Engineer: The target is a cyclic diguanosine monophosphate-binding protein from Gammaproteobacteria.

Target sequence: MNVIERRRYTRISLHVQAEFMSQGRSWPCQAIDLSLHGALVSRPRGWEGELGERCTLRFRLDEGTSIQMVGILRHQDSDALGWQCTGIDLDSMGELRRLIELNLGEPAFLRRDLAEMMRKHMNAGAGSPGKA

Starting minibinder sequence: SKPLKLLSKEEKEVAQEAHKQLQEKIEKLIKKAEKGLTDKELYEKGEKILEEQRNFLIENGVKDPELVEFIYLVFADLMSLAIDNFKVAQD

Folding the sequences together gives this model.
């Protein structure tokens, strides 16, 4: 995968306080990894759930800023829960993109090629990327 | 400081309207994809929608090219997320 394609799927290590609303209550947790498409968070004590379960996640950032997303549980083990993002608002997506850019130190101009990368992916007749 | 935090109140209102239009167009695009689109058609239609929203931003008062580009990339992220979720649902 080229640098632009890798950046689309880039995960950042982010150790911030988080919570998710599931089963009618709020569950405190810590973010472990965050990406444009999902999040890995610590498993709260006492939480039990199944793959495919929905939640709303909130990540608390500095200065009253937060990121909120709707997730579906795709992976879990004794320590962590992997949520696929299925919904996110404009402000949260903007803040997430900003955080990824800051943590990677990459110039915003590299992001301009996302639409071109999508076109190149389509014109190559590509099925699944890489190793799937 | 990142452009989305620096939007004026008026520019944020324009961006929120552009986002609303984007979500409506994404919804229609996904419904078409459910009825059968090739991957090429899906991404081409998505790119056209993104360009329409870029033009809307410019025409309605978001004139700083860096602000327009940042918002465009956020919209591309939202489009990419929607397409990925559609493809996962097909499995």
């Amino acid at each position: 995968m080229n640098v632009i394609e890798r950046r689309r799927y880039t995960r950042i290590s982010l150790h911030v306080q988080a919570e998710f609303m599931s089963q009618g209550r709020s569950w405190p947790c810590q973010a472990i990894d965050l990406s444009l498409h999902g999040a890995l968070v610590s498993r709260p004590r006492g939480w039990e759930g199944e793959l495919g379960e929905r939640c709303t996640l909130r990540f608390r950032l500095d200065e009253g800023t937060s990121i909120q997303m709707v997730g579906i549980l795709r992976h879990q083990d004794s320590d962590a829960l992997g949520w696929q993002c299925t919904g996110i608002d404009l402000d949260s997506m903007g803040e997430l993109r900003r955080l990824i850019e800051l943590n990677l130190g990459e110039p915003a101009f590299l992001r301009r090629d996302l639409a071109e990368m999508m076109r190149k992916h389509m014109n190559a007749g590509a099925g699944s990327p890489g190793k799937a | 400081s990142k452009p989305l935090k620096l939007l004026s109140k008026e520019e944020k209102e324009v961006a929120q309207e552009a986002h609303k239009q984007l979500q409506e167009k994404i919804e229609k695009l996904i419904k078409k994809a459910e009825k059968g689109l090739t991957d090429k058609e899906l991404y081409e239609k998505g790119e056209k929608i993104l360009e329409e929203q870029r033009n809307f931003l410019i025409e309605n008062g978001v004139k700083d090219p860096e602000l327009v580009e940042f918002i465009y990339l956020v919209f591309a992220d939202l489009m990419s997320l929607a397409i990925d979720n559609f493809k996962v649902a097909q499995d």

Analyst: Every structure and effect discussed here is predicted, and none rests on measured binding data.

Engineer: What does Lys40Ile + Leu73Trp in the binder do to affinity?

Analyst: It reduces predicted affinity, so the starting design remains the parent. On binder helix 3, Leu73 rests against target Arg97. Tryptophan also reaches target Arg111 and Leu114, while Ile40 grazes target His121. But the binder shifts, losing contacts from Val74 to target Gly94 and from Phe75 to target Leu90.

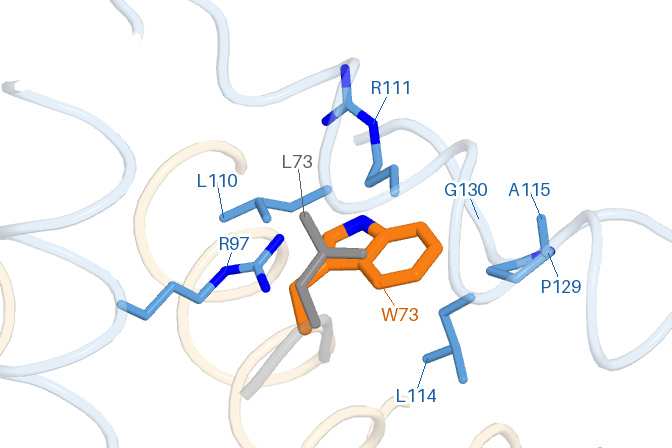
Leu73Trp, with the old side chain gray, the new one orange, and target residues including Arg97, Arg111 and Leu114 blue. These views use one predicted model apiece and draw its polar contacts as dashes; only those that persist from model to model count as bonds in the text.

Engineer: How would Lys40Phe + Asp77Ile change the interaction?

Analyst: It is predicted to weaken it greatly, leaving no reliable pose. Binder Lys40 has no steady contact, but Asp77 lies against target Leu36 and Met93 and forms a salt bridge with Arg97. Losing that charge pair is the likely cause, though the mutations aren't separated.

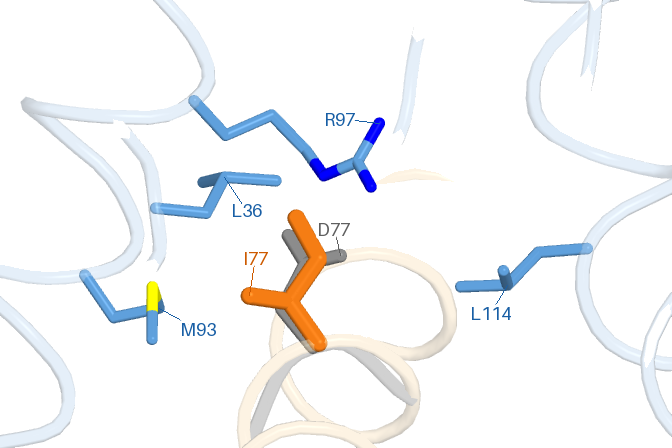
Asp77Ile overlaid on the parent's pose, with target Leu36, Met93 and Arg97.

Engineer: Is the Leu73Phe variant a stronger binder than the parent, or a weaker one?

Analyst: A weaker one, by prediction. The ring keeps target Arg97 and adds Arg111, but the pose moves, as with tryptophan. Aromatic bulk seems to fit poorly here.

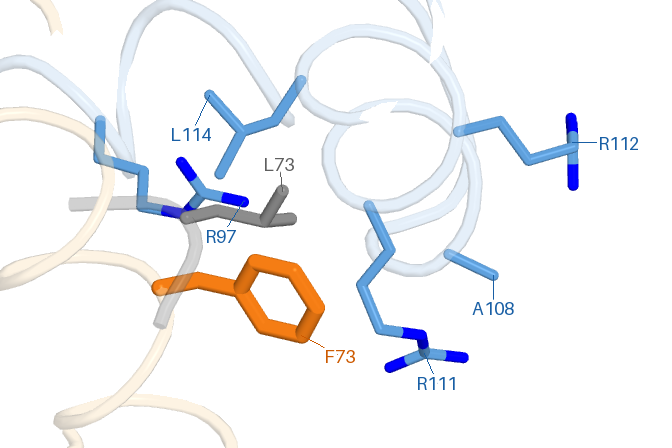
Leu73Phe with target Arg97, Arg111 and Leu114.

Engineer: What does Asp39Ser + Asp84Gly do to affinity?

Analyst: It leaves predicted affinity about the same, and the parent stays. Binder position 39 has no steady contact either way. Asp84 forms a salt bridge with target Arg8 and a hydrogen bond with His37, whereas glycine only brushes that histidine, so these bonds appear dispensable.

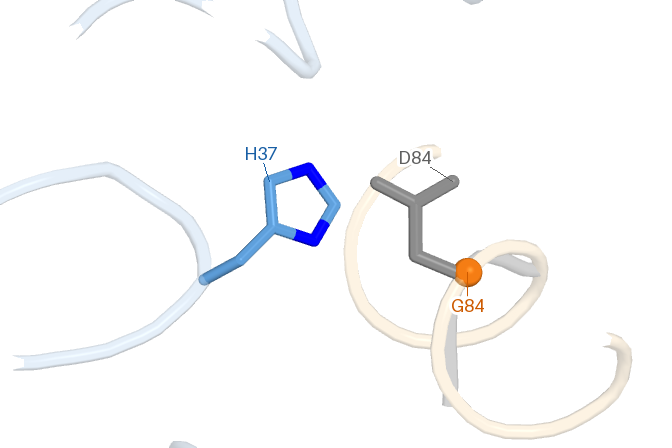
Asp84Gly beside target His37, with the parent overlaid on the new pose.

Engineer: How would Asn85Leu change the interaction?

Analyst: It would weaken it sharply in the model. Binder Asn85 hydrogen-bonds to target Gln84 and the backbone of Cys85. Leucine touches target Gln84 and Thr86, but its side chain cannot hydrogen-bond, which probably explains the loss.

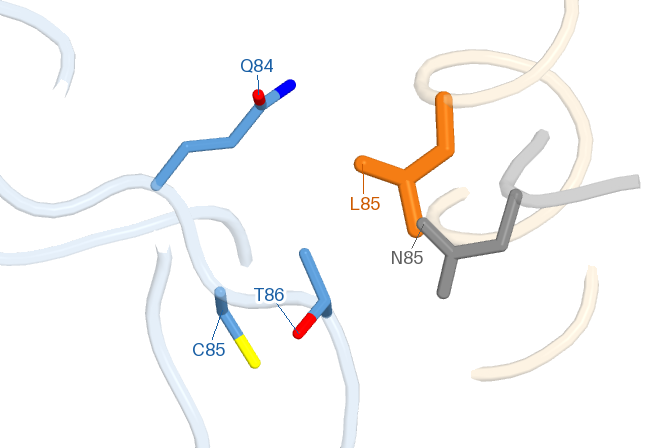
Asn85Leu with target Gln84, Cys85 and Thr86.

Engineer: Does Leu78Val make a stronger binder or a weaker one?

Analyst: A weaker one, as computed. Both side chains meet target Met93, but the pose changes. The shorter, beta-branched valine may need the helix to move to keep that contact.

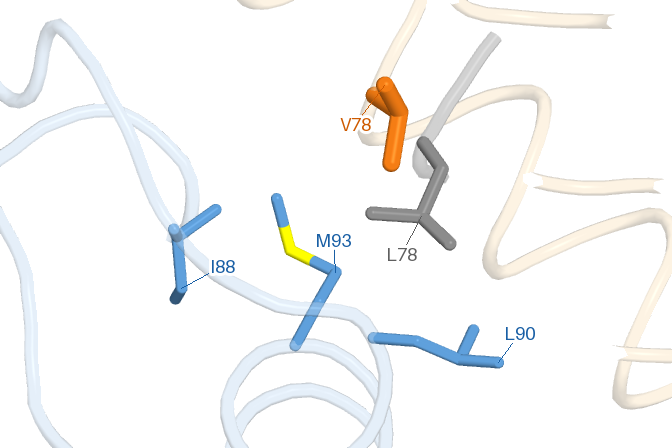
Leu78Val with target Ile88, Leu90 and Met93.

Engineer: What happens to affinity with Leu81Phe?

Analyst: Predicted affinity falls steeply. Binder Leu81 nestles against target His37 and Cys85, and with phenylalanine the binder cannot be placed reliably. The space is probably too tight for a rigid ring.

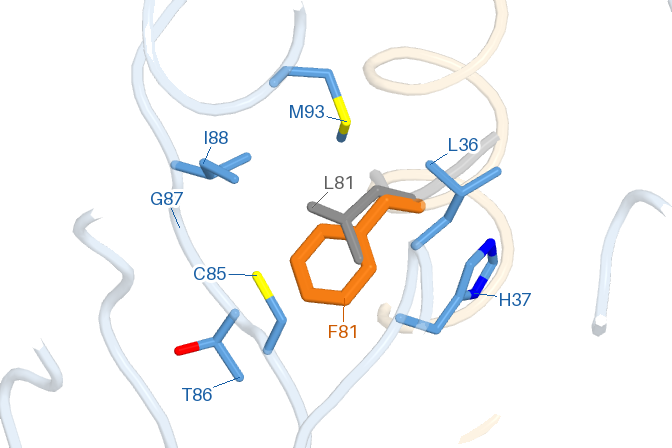
Leu81Phe overlaid on the parent's pose, with target Leu36, His37 and Cys85.

Engineer: How would Leu4Asp + Ala76Phe change the interaction?

Analyst: It is expected to weaken it greatly, and the pose becomes uncertain. Binder Leu4 lightly touches target Leu90, Asp91 and Gly94, while Ala76 has no steady partner. Repulsion from target Asp91 or crowding by the new ring could be responsible.

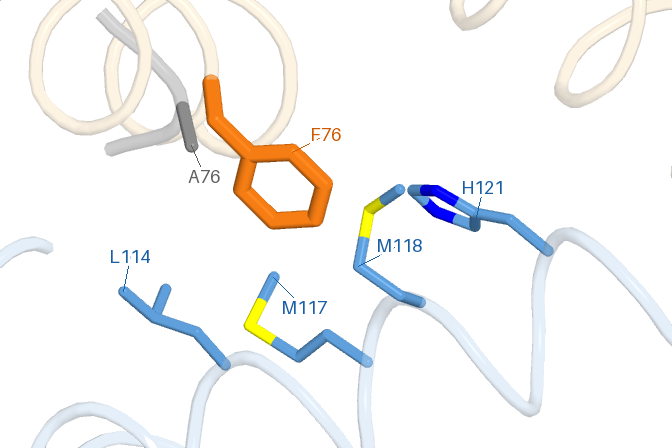
Ala76Phe with target Leu114, Met117, Met118 and His121.

Engineer: Is Leu4Val + Asp84Ser stronger or weaker than the parent?

Analyst: Much weaker in the prediction, with no dependable pose. Binder position 84 tolerates glycine, so suspicion falls on shortening Leu4 near target Leu90. Its light contacts don't explain so large a drop, however.

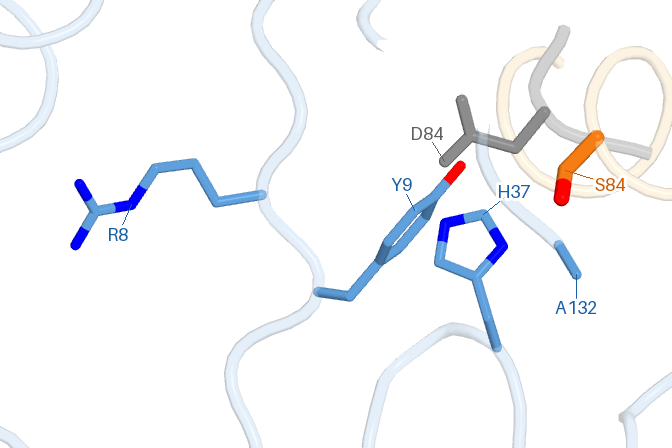
Asp84Ser with target Arg8, Tyr9 and His37.

Engineer: What does Tyr43Ile + Val74Phe do to affinity?

Analyst: It greatly reduces computed affinity, and no clear placement emerges. Binder Tyr43 has no steady contact in this parent, while Val74 sits against target Met93, Gly94 and Arg97. A ring may not fit so close to the target helix, although neither mutation is isolated.

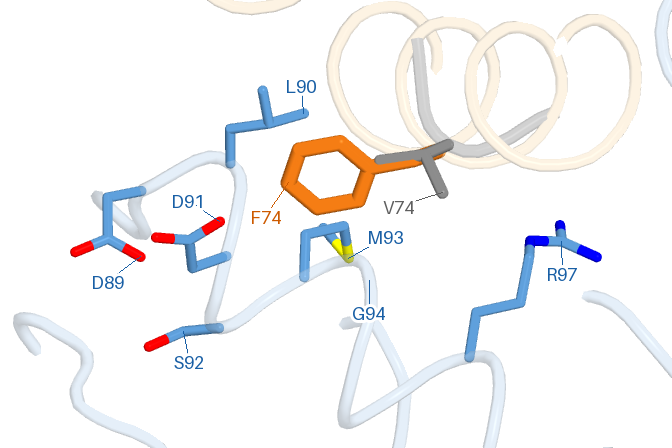
Val74Phe overlaid on the parent's pose, with target Met93, Gly94 and Arg97.

Engineer: How would Glu47Asp + Asn85Glu change the interaction?

Analyst: The modelled interaction is far weaker. Binder position 47 stays out of steady contact. Glu85 still touches target Thr86 but loses the hydrogen bonds to Gln84 and Cys85, and the binder shifts, bringing Tyr43 to target His121. As with leucine, the missing amide is the likely problem.

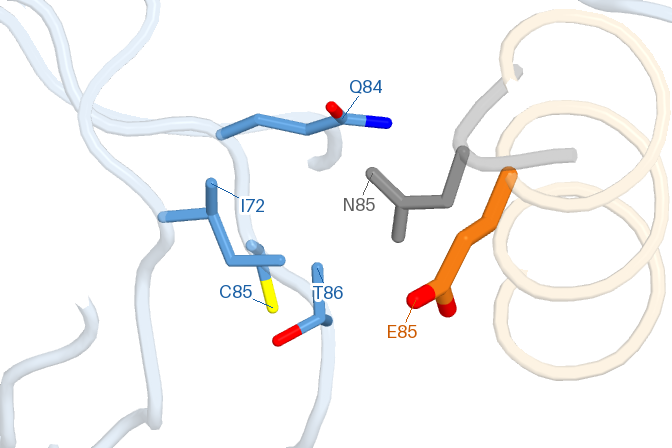
Asn85Glu with target Gln84, Cys85 and Thr86.

Engineer: Which describes Phe70Ser + Leu78Arg, stronger or weaker?

Analyst: Weaker, by prediction. Binder Phe70 covers target Gly94 and Arg97, and serine gives that up. Arg78 only skims target Thr86, Ile88 and Met93, and the pose moves. Either loss of nonpolar packing could contribute.

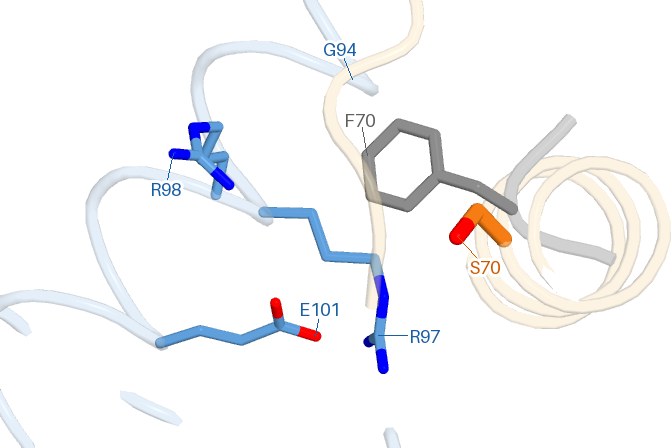
Phe70Ser with target Gly94, Arg97, Arg98 and Glu101.

Engineer: What does Tyr43Arg + Phe75Asn do to affinity?

Analyst: It lowers predicted affinity sharply. Binder Arg43 reaches target Glu5 in an altered pose, but Asn75 loses the phenylalanine's contact with target Leu90, and Asp84 stops packing against target His37. The lost hydrophobic contact may matter, though either mutation could be at fault.

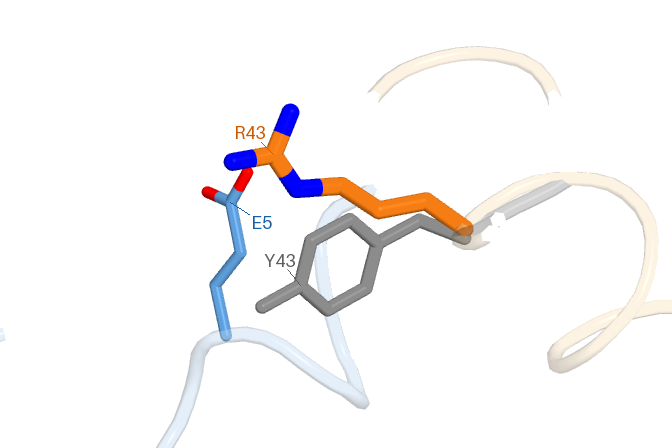
Tyr43Arg beside target Glu5, with the parent overlaid on the new pose.

Engineer: How would His19Tyr change the interaction?

Analyst: It is predicted to strengthen it, and this variant becomes the parent. On binder helix 1, His19 touches target Leu90. Tyrosine keeps that contact, adds target Asp89 and hydrogen-bonds to the backbone of Ile88, so its longer reach and hydroxyl probably help. The pose adjusts: binder Gln16 meets target Leu90 as Phe75 leaves it, and Val74 parts from target Gly94.

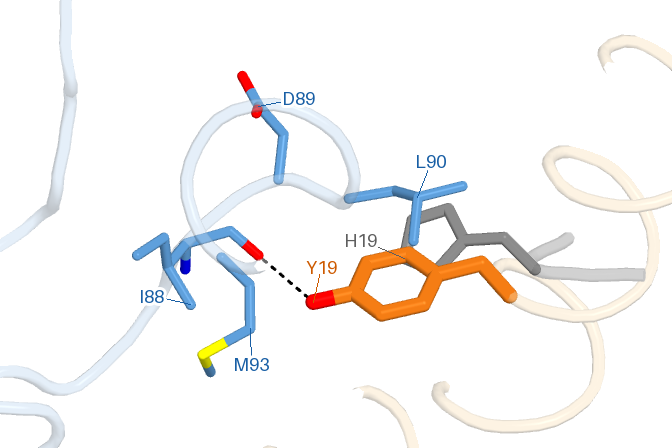
His19Tyr with target Ile88, Asp89 and Leu90.

Engineer: Is Lys2Ser + Asp91Gln stronger or weaker than this new parent?

Analyst: Much stronger, as computed, and both mutations carry forward. Binder Lys2 has no steady contact in the Tyr19 parent, whereas Ser2 settles against target Gly94 and Glu95, its backbone hydrogen-bonding to Glu95. Binder position 91 has no steady partner before or after. The small serine plausibly lets the loop approach, but its effect isn't isolated.

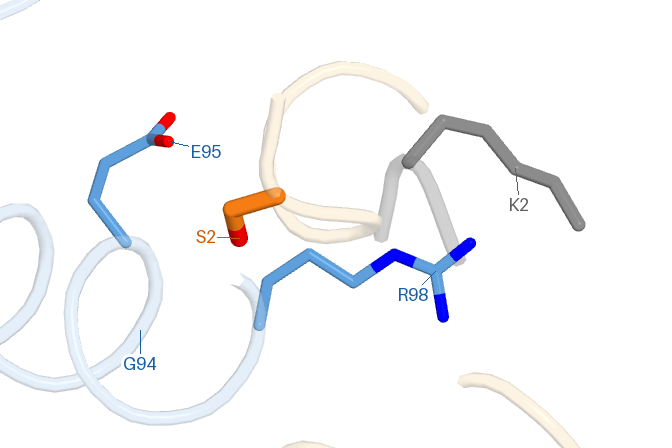
Lys2Ser with target Gly94, Glu95 and Arg98, the parent overlaid on the new pose.

Engineer: What does Glu47Phe + Asp84Tyr do to affinity?

Analyst: It leaves predicted affinity essentially alone, so neither is kept. Binder position 47 now touches target Met118 with either side chain. Tyr84 stays against target His37 without the hydrogen bond, and binder Tyr43 loses target Leu114.

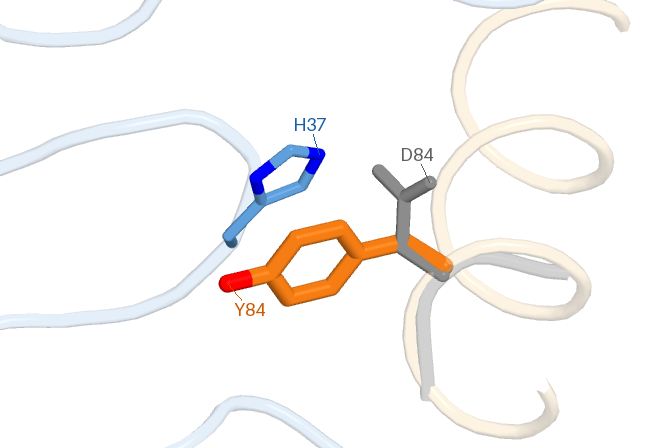
Asp84Tyr beside target His37, with the parent overlaid on the new pose.

Engineer: How would Ala76Leu + Asp84Phe change the interaction?

Analyst: It likely wouldn't, according to the model, and the parent stays. Unlike alanine, binder Leu76 reaches target Arg112, Leu114 and Met117. Phe84 touches target His37 and Met122 but drops the hydrogen bond. The shifted pose puts binder Glu47 near target Asp113, where repulsion may offset the added packing.

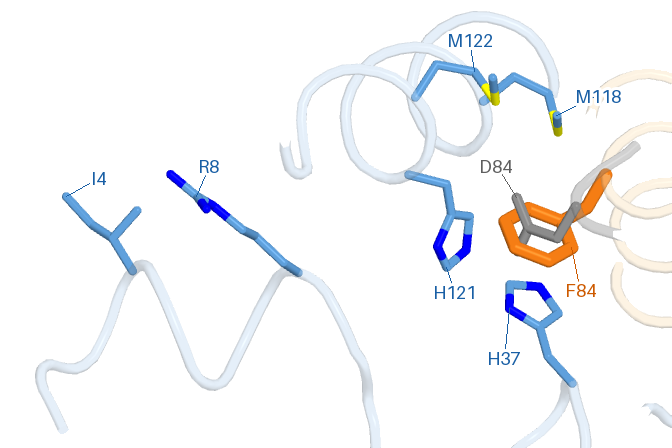
Asp84Phe with target Arg8, His37 and Met122.

Engineer: Is Glu51Gln + Ser80Asp a stronger binder or a weaker one?

Analyst: Neither; predicted binding is equivalent, so it isn't kept. Binder position 51 has no steady contact, while Asp80 turns serine's faint touch on target His37 into a hydrogen bond as the pose shifts. The cost of taking a carboxylate out of water may cancel that gain.

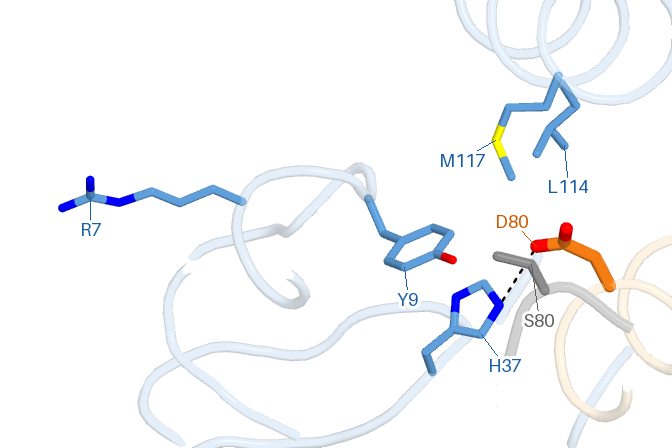
Ser80Asp with target Arg7, Tyr9 and His37.

Engineer: What does Lys5His + Asp84Glu do to affinity?

Analyst: Computed affinity stays about level, and the parent stands. Binder His5 loses lysine's glancing contacts with target Thr65 and Glu95, and Glu84 touches target His37 without hydrogen-bonding. In the changed pose, binder Tyr43 and Glu47 hydrogen-bond to target Arg8 and Asn2 respectively, perhaps balancing lost packing on target Arg98 and Leu114.

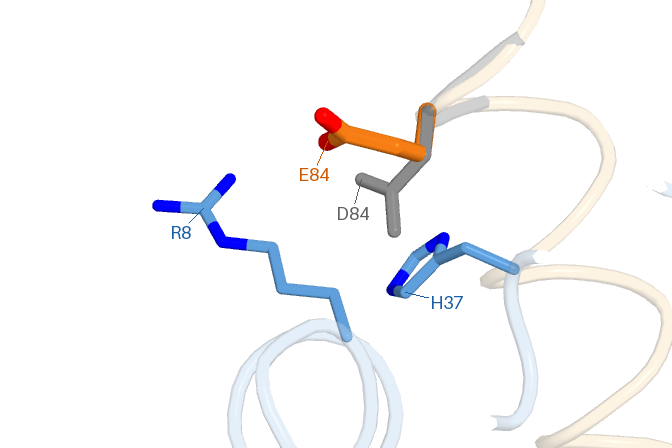
Asp84Glu with target Arg8 and His37, the parent overlaid on the new pose.

Engineer: Which design is best overall?

Analyst: The one carrying Lys2Ser + His19Tyr + Asp91Gln. It is predicted to bind far better than the start, with a confidently modelled interface.

Final sequence: SSPLKLLSKEEKEVAQEAYKQLQEKIEKLIKKAEKGLTDKELYEKGEKILEEQRNFLIENGVKDPELVEFIYLVFADLMSLAIDNFKVAQQ

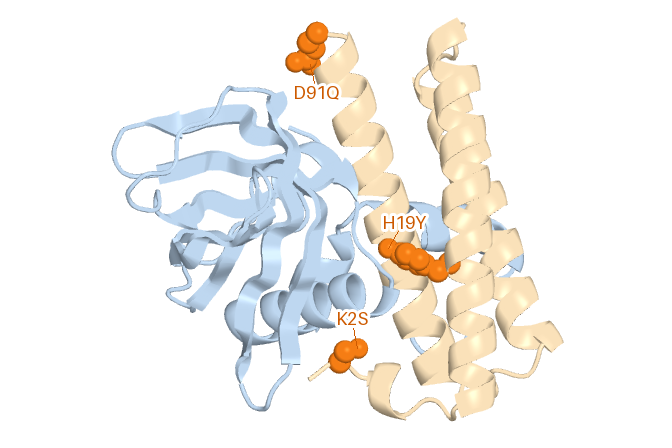
The final complex, with the target pale blue, the binder pale orange, and side chains that differ from the start as orange spheres.

Engineer: What does this target want from a binder?

Analyst: The predictions favor a closely fitted nonpolar face on binder helix 3: Leu73, Val74 and Leu78 against target Met93 and Arg97, Leu81 against target His37 and Cys85, and probably Phe70 over target Gly94. They also favor well-placed polar groups, namely the amide of Asn85 at target Gln84 and Cys85, and apparently the charge of Asp77 opposite target Arg97.

Beyond that helix, they favor tyrosine at binder position 19, reaching the backbone of target Ile88, and probably a small residue at position 2 beside target Glu95. Binder Leu4 and Phe75 are safest retained, though that evidence comes from paired mutations.

They argue against aromatic rings at binder positions 73 and 81, and probably 74, against shortening Leu78, and against removing the amide at 85. Position 84 accepts varied side chains, and extra contacts from 76 or 80 bring no predicted gain in the pairs tried.